The binder covers a helix on its target, 2-C-methyl-D-erythritol 2,4-cyclodiphosphate synthase from Clostridia, along with the following loop and the C-terminal tail. This surface mixes exposed hydrophobic side chains with glutamates and arginines. All structures and outcomes here come from prediction, not measurement.

Target sequence: METISAVGQDSHRFTEEEKPLYLGGVLFEGCRGLAANSDGDVVLHAITNAVSGLTGVNILGEAADALCRKGITDSAVYLREALNALEQKNMQLRHISLSLECKAPKISPKTEEMRLRIAELCGISPERIGITATSGEGLTEFGRGEGIAVICVVTASAGSEYNRNGKGNGGFI

Starting minibinder, 80 residues: QFYFDFDDYDDPEDLLRAMIDYARELRDSGEASDREKRRFARRAMRRFADAEEEAREDGDEELRELIFKLFREFADIVFN

Here is the predicted structure of the unmutated complex.
């Protein structure tokens, strides 16, 4: 069994427009949203970019633009496209590590909801999803409240054994 | 064939527990295809996520904690 890892990142400024804030597919009530043509879910974007790093298939460029032109702005759809490419390469996602930098909102109160939603979207155990956050002591514009930055590391396994029947983890997915 | 009626339950806890029981049946049976198992699991995980969101909107912290515990149990069956 071969394991490979990739990193992806994304960041967005907060917007003055009335727009909901979604992080990891979870609504953060009473918070400023992020400026983007999509729903602005910077967490799902970072995961999408990290998965693209495993596959070499860039989703958030031309493919996401095409979806946006069709009116599809849900970042879970972009993530699904990246995960489809991963499956086509016979790789299985094994672990997701997320590091957020922002002053607000506080992330820790919603990490369990985020882990549940990301587990649902990615088809992996919530135990394999790690979420950490920091303000970085206010040393960056993200820590000063201008926006949110996310770094994501994903680990996948590859090999013909997983391709044959999906039995490599003992479960039935 | 194998069939689970996601709409046959009024109480969210009853649905979640039924999905767990059915997941065990699918794991143990050996007759359902991998595609059928994956389809059920994806729909069930969506129902866990929806139930958590609704409990959160209702301010029902006790139910939310139960949903997280049941989801871990479900995930152990499906992924481990």
């Amino acid at each position: 069994m071969e394991t490979i890892s990739a990193v992806g990142q994304d960041s967005h400024r907060f917007t003055e427009e009335e727009k909901p804030l979604y992080l990891g597919g979870v609504l953060f009530e009473g918070c400023r949203g992020l400026a983007a043509n999509s729903d602005g879910d910077v967490v799902l974007h970072a995961i999408t970019n990290a998965v693209s790093g495993l596959t070499g298939v860039n989703i958030l460029g031309e493919a996401a633009d095409a979806l946006c032109r069709k009116g599809i702005t849900d970042s879970a759809v972009y993530l699904r496209e990246a995960l489809n490419a991963l499956e086509q390469k016979n790789m299985q996602l094994r672990h997701i590590s997320l590091s957020l930098e922002c002053k607000a909102p506080k992330i820790s109160p919603k990490t369990e909801e985020m882990r549940l939603r990301i587990a649902e979207l990615c088809g992996i155990s919530p135990e394999r999803i790690g979420i950490t956050a920091t303000s970085g002591e206010g040393l960056t514009e993200f820590g000063r409240g201008e926006g949110i930055a996310v770094i994501c590391v994903v680990t996948a396994s590859a090999g013909s054994e997983y391709n044959r029947n999906g039995k490599g983890n003992g479960g039935f997915i | 064939q194998f069939y689970f009626d996601f709409d046959d339950y009024d109480d969210p806890e009853d649905l979640l527990r039924a999905m767990i029981d059915y997941a065990r049946e699918l794991r143990d049976s050996g007759e359902a295809s991998d595609r059928e198992k994956r389809r059920f699991a994806r729909r069930a995980m969506r129902r866990f996520a929806d139930a958590e969101e609704e409990a959160r909107e209702d301010g029902d912290e006790e139910l939310r904690e139960l949903i997280f515990k049941l989801f871990r149990e479900f995930a152990d069956i499906v992924f481990n």

The binder's third helix lays F68, F71, A75, V78 and F79 along the target, from L116 past P126 to the tail residues F172 and I173. Its second helix adds packing and salt bridges to target E113 and E120. Each step changes the best design so far and is compared with it.

The first step, A23S/R72L, is predicted to weaken binding. Binder A23 in helix 1 only grazes target F172, while R72 in helix 3 forms a salt bridge with target E127. Leucine removes a positive charge near target R115 but also gives up that bridge, which may matter more. The variant has no reliable placement on the target, so its contacts are unknown.

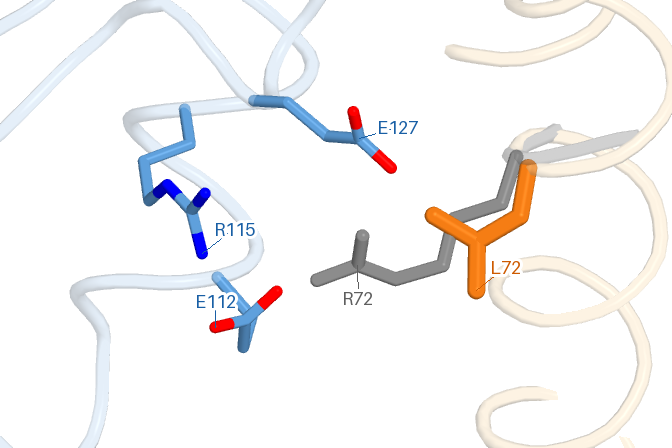
R72L near target E112, R115 and E127, with the old side chain gray, the new one orange and target residues blue. In every panel, a dashed line is a polar contact in that particular model; the discussion ignores those that don't recur across predictions.

M45L/R46K/E62D/R72H brings a large predicted loss. In helix 2, M45 rests on target A119 and E120, and R46 pairs with that glutamate; binder E62 has no lasting contact. The changes look conservative, but lysine and histidine alter two salt-bridging positions together. No dependable complex emerges to show which matters.

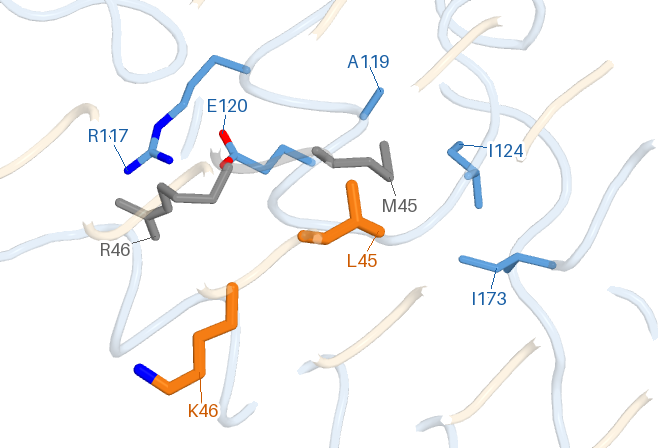
M45L and R46K beside target R117, A119 and E120.

With A41N/F79V, predicted binding is much weaker. Binder A41 and F79 both touch target I173, and F79 also covers the target loop from G123 to S125. The new arrangement is uncertain, but a polar amide and a much smaller valine plausibly spoil this shared packing.

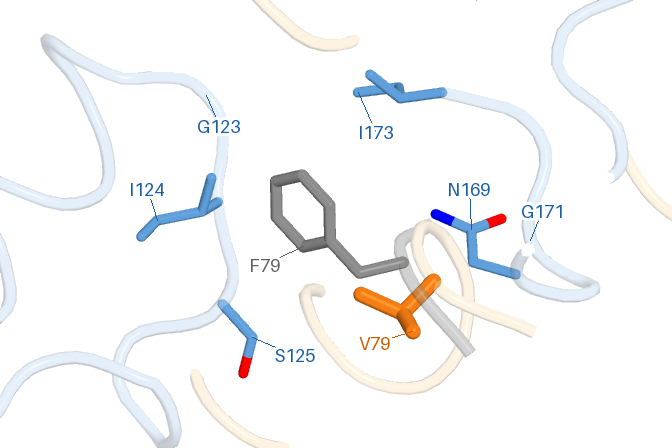
F79V with target G123, I124, S125 and I173.

F71L/F79L is computed to be strongly unfavorable. Binder F71 lies across target L116, A119 and P126. Leucine keeps both positions hydrophobic, yet the variant finds no convincing fit, suggesting that the size or flatness of at least one ring counts.

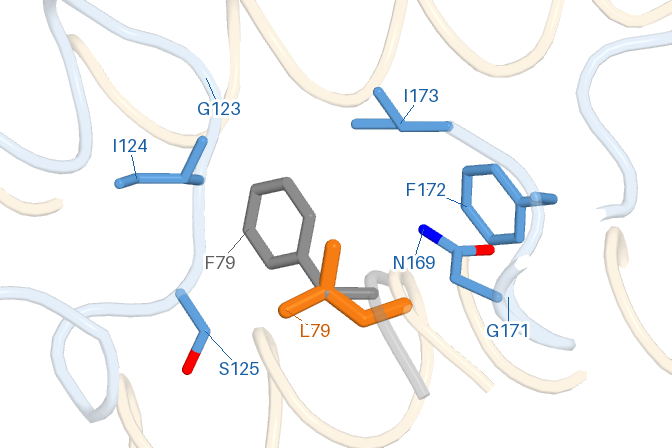
F79L between target G123 to S125 and the tail residues F172 and I173.

R38H/F79S underperforms by a wide margin in silico. Binder R38 in helix 2 only brushes target F172, so the likelier cause is swapping the well-packed F79 for a small polar serine. The model cannot place this variant reliably.

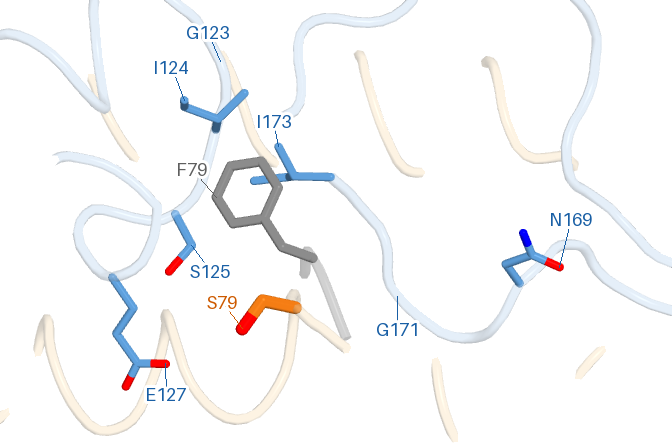
F79S near target I124, S125 and I173.

D34Q/A75F is predicted to weaken binding sharply. Binder D34 in helix 2 hardly reaches target N165, whereas A75 sits directly against target P126. A phenyl ring may be too bulky there, though no trustworthy structure confirms a clash.

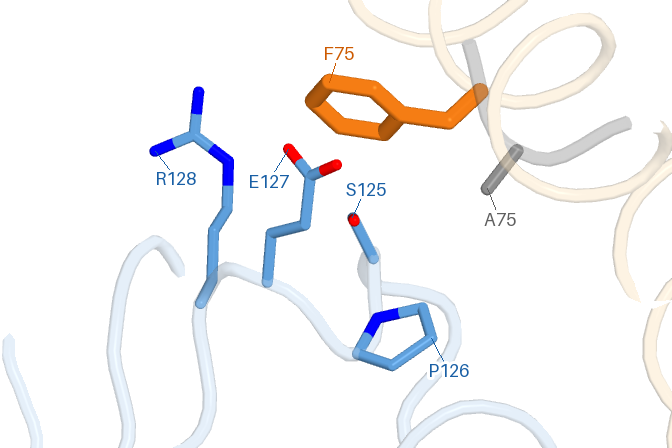
A75F alongside target S125, P126 and E127.

For R56Q/I77F, the predicted loss is large. Binder R56 in helix 2 forms a salt bridge with target E113, which neutral glutamine cannot keep. Binder I77 skims target G171 and F172, where a ring might crowd the tail. With the docking unresolved, either change could be responsible.

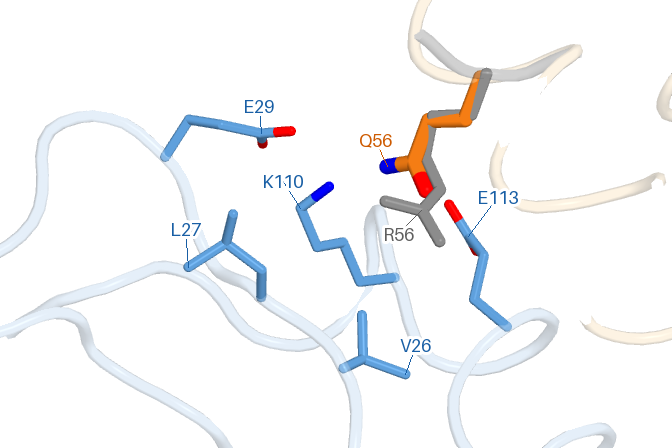
R56Q with target K110 and E113.

A49R/F68L/V78A/F79I is computed to be highly unfavorable. Binder F68 lies on target E112, E113 and L116, and V78 meets target F172 and I173 through packing and backbone hydrogen bonds. Three helix 3 contact residues shrink at once, while a long charged side chain replaces A49 in helix 2, near target L116. No clear binding mode remains, and the effects cannot be separated.

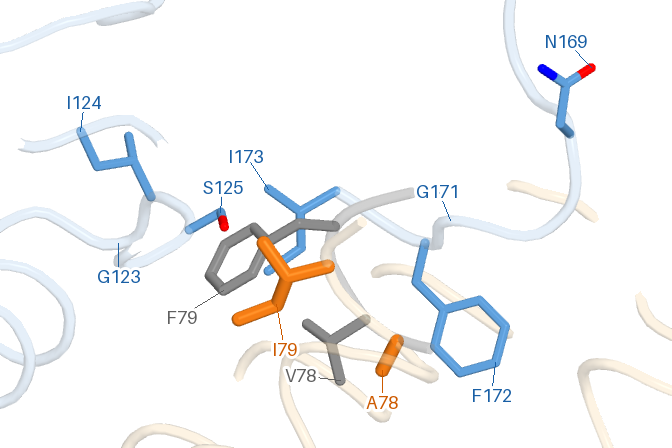
F79I and V78A near target I124, S125, F172 and I173.

After A49I/E52K, predicted binding is far weaker. Binder E52 in helix 2 touches target L116 and the like-charged E113, so lysine looks attractive on charge alone. Extra bulk at binder position 49 might interfere, but the variant's placement is uncertain and the old contacts do not explain the result.

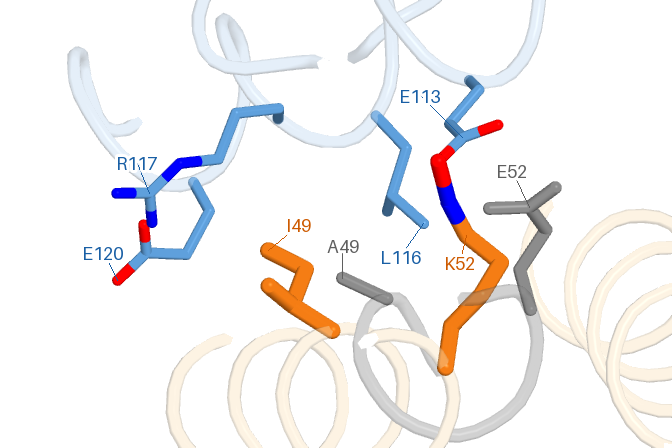
A49I and E52K facing target E113, L116, R117 and E120.

M45P/E52P/D76I/N80F underperforms in silico. D76I removes a negative charge near target E127, and N80F enlarges a terminal residue that just reaches the target's tail. Both prolines replace contact residues within helix 2 and probably disturb its backbone hydrogen bonding. The resulting complex is poorly defined.

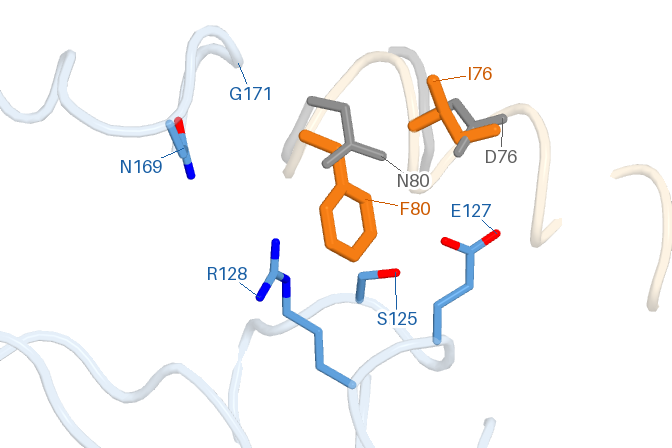
N80F and D76I near target E127, N169 and G171.

R46K/R56T/V78L/F79D gives a steep predicted loss. The two binder arginines had paired with target E120 and E113, and threonine cannot form a salt bridge. Aspartate also puts a charge where F79 met target I124 and I173. These are plausible costs, although no settled geometry is available to check them.

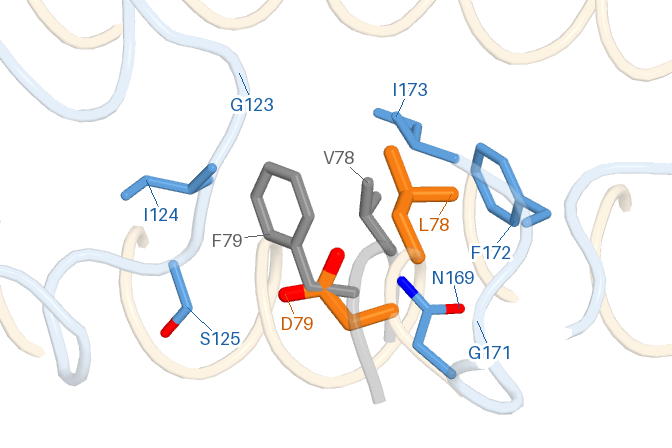
F79D and V78L with target I124, F172 and I173.

R38H/E52L/A75Y/F79Y is predicted to weaken binding greatly. Tyrosine preserves the ring at binder position 79, but at 75 it again introduces bulk opposite target P126. Crowding there would agree with the A75F step, though four changes and an undetermined fit leave the cause open.

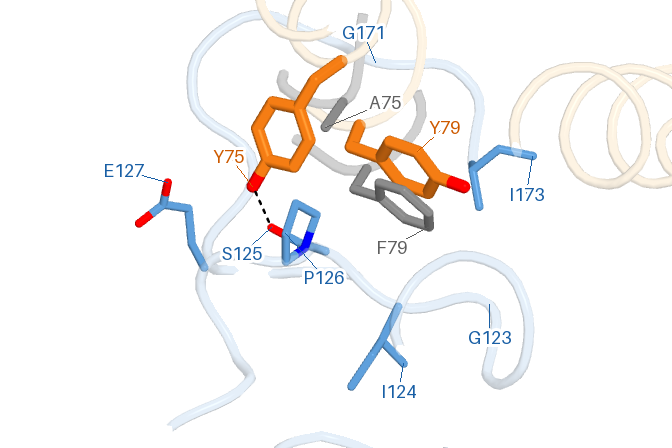
F79Y and A75Y along target G123 to E127 and I173.

A49L/R56Q/F68E/V78A is computed to be very unfavorable. Glutamate at binder position 68 would face target E112 and E113, trading hydrophobic packing for likely repulsion. Binder R56 also loses its charge and V78 much of its side chain. The model offers no credible docking, and the starting sequence remains the best design so far.

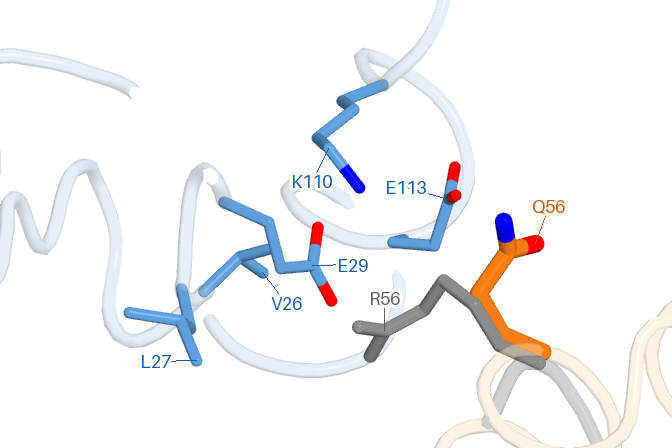
R56Q near target L27, K110 and E113.

E52S/E61H/R64F/F68L brings a large predicted gain. The binder shifts on the target. Where E52 sat near the like-charged target E113, S52 hydrogen-bonds to target E120 and touches R117. In helix 3, H61 reaches target L27, whereas E61 had no regular partner. F64 gives up the arginine's salt bridge to target E113 and lies against R117, and L68 contacts target E113, L116 and R117.

Elsewhere, binder M45 moves from target A119 and E120 to G123, R46 leaves the vicinity of target R117, and L26 and R38 pick up target F172 and Y162, respectively. Less repulsion and new packing around target R117 probably contribute, but no single change can take the credit. F68L also appeared in an earlier predicted loss, so its companions matter. All four changes carry forward.

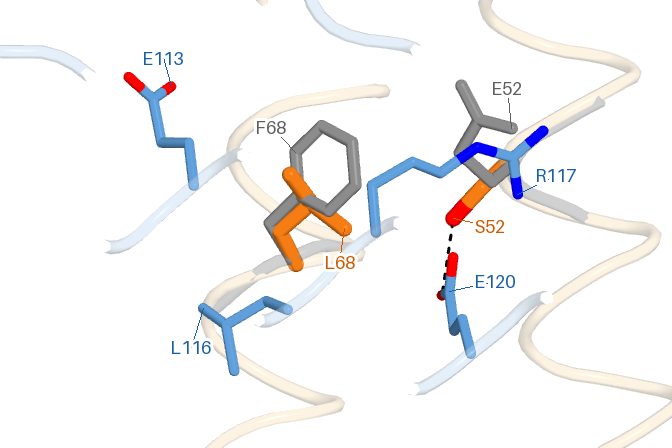
F68L and E52S with target E113, L116, R117 and E120.

K69R/I77V leaves predicted binding essentially unchanged. Neither lysine nor arginine at binder position 69 holds a target contact, and valine, like isoleucine, only skirts the target's tail. Binder R38 loses its contact with target Y162 at no evident cost. These conservative helix 3 changes are not kept.

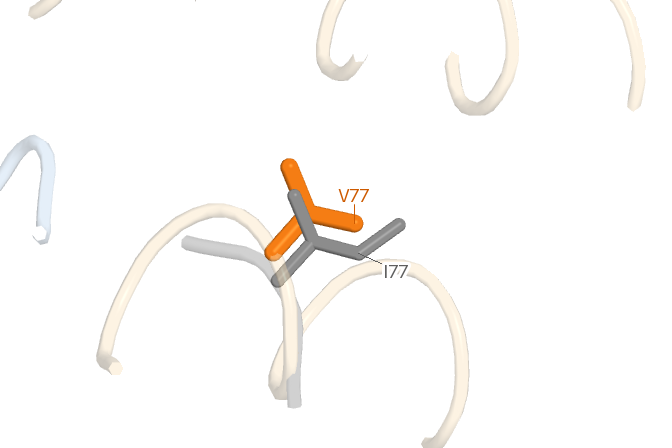
I77V, with no target residue close enough to be drawn.

S52R/H61E/R72H/A75Q underperforms heavily in silico. It replaces the binder serine bonded to target E120 and the histidine on target L27. By now binder R72 bridges both target E112 and E127, a role that shorter, mostly neutral histidine is unlikely to fill, and glutamine adds bulk at target P126. Any of these could explain why the variant cannot be positioned with confidence.

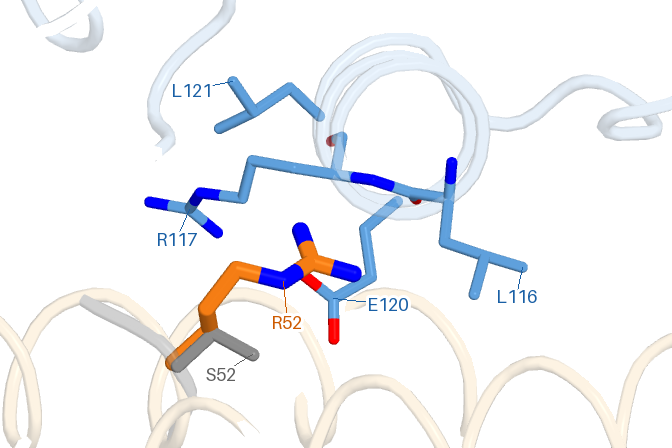
S52R near target L116, R117, E120 and L121.

L16A/E53S is predicted to strengthen binding. Binder E53 in helix 2 had a salt bridge with target R117 but sat near target D74. Serine holds R117 through a hydrogen bond without that like-charge pairing, which may be the benefit. Binder E57 also ceases to lie near target D74, while binder R56 gains packing on D74 and binder A23 on target F172. Position 16 in helix 1 has no persistent target contact before or after, though it could act indirectly. Both changes carry forward.

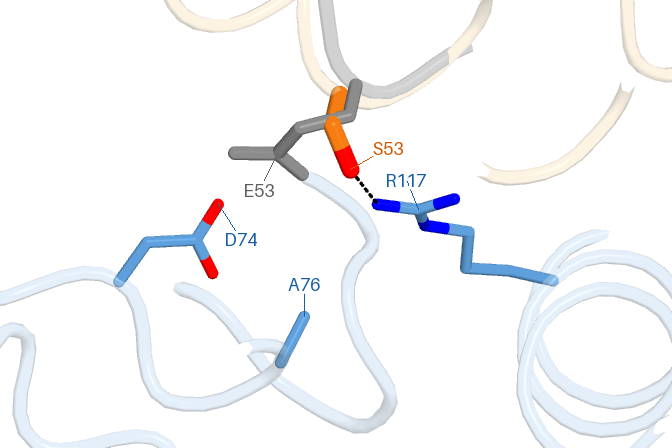
E53S with target D74, A76 and R117.

K37Y/R38Y/R56I/L68R is computed to be strongly unfavorable. Binder I56 still touches target Y22 but loses the arginine's salt bridges to target D39 and D74. Binder R68 gains a bridge to target E120 in place of leucine's packing on E113, L116 and R117. Although Y38 reaches target N169 and F172, binder positions 23, 26, 27 and 37 all let go of F172. The new contacts apparently fail to repay those lost, and the changes are dropped.

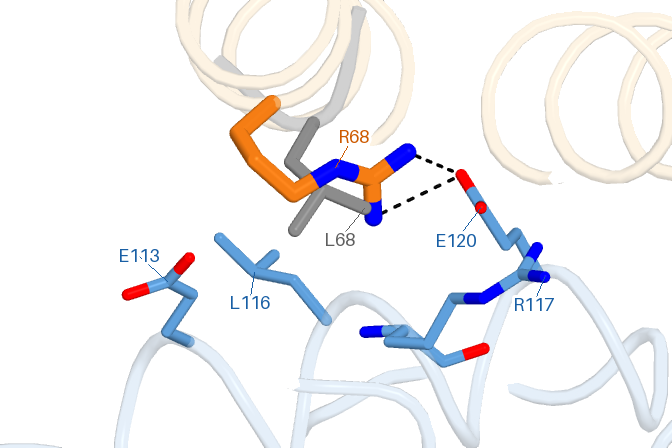
L68R beside target E113, L116, R117 and E120.

The best design overall carries L16A/E52S/E53S/E61H/R64F/F68L. Its interface is confidently modelled, and its predicted binding is much stronger than that of the start.

Final sequence: QFYFDFDDYDDPEDLARAMIDYARELRDSGEASDREKRRFARRAMRRFADASSEAREDGDHELFELILKLFREFADIVFN

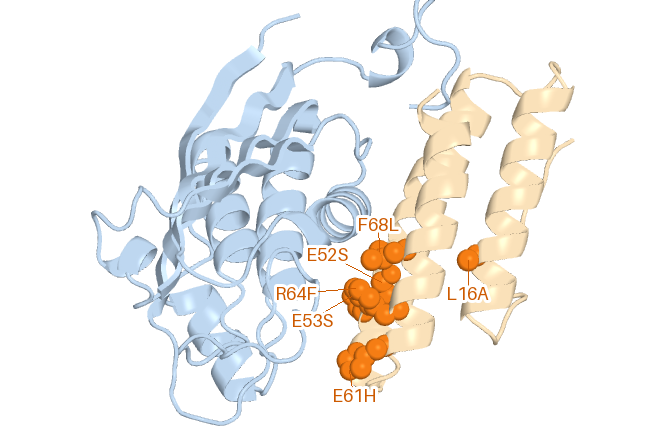
The final complex, with the target pale blue, the binder pale orange and side chains that differ from the start as orange spheres.

Against this target, the predictions favor a hydrophobic face on binder helix 3: F64 and L68 around target R117, F71 over target L116, a small A75 against target P126, and F79 between the target's loop and I173. Binder V78 holds the target's tail through backbone hydrogen bonds, while binder A23, L26, R27, K37 and A41 gather around its F172. On the polar side, the predictions favor small neutral hydrogen-bonding residues at binder positions 52 and 53, and arginines at 56 and 72 that each reach a pair of target carboxylates.

They disfavor bulk at binder position 75, smaller or polar replacements for F79, charge at 68, prolines in helix 2 and acidic side chains facing target E113 or D74. Since every step combines changes, these preferences are inferences from the pattern and not isolated effects.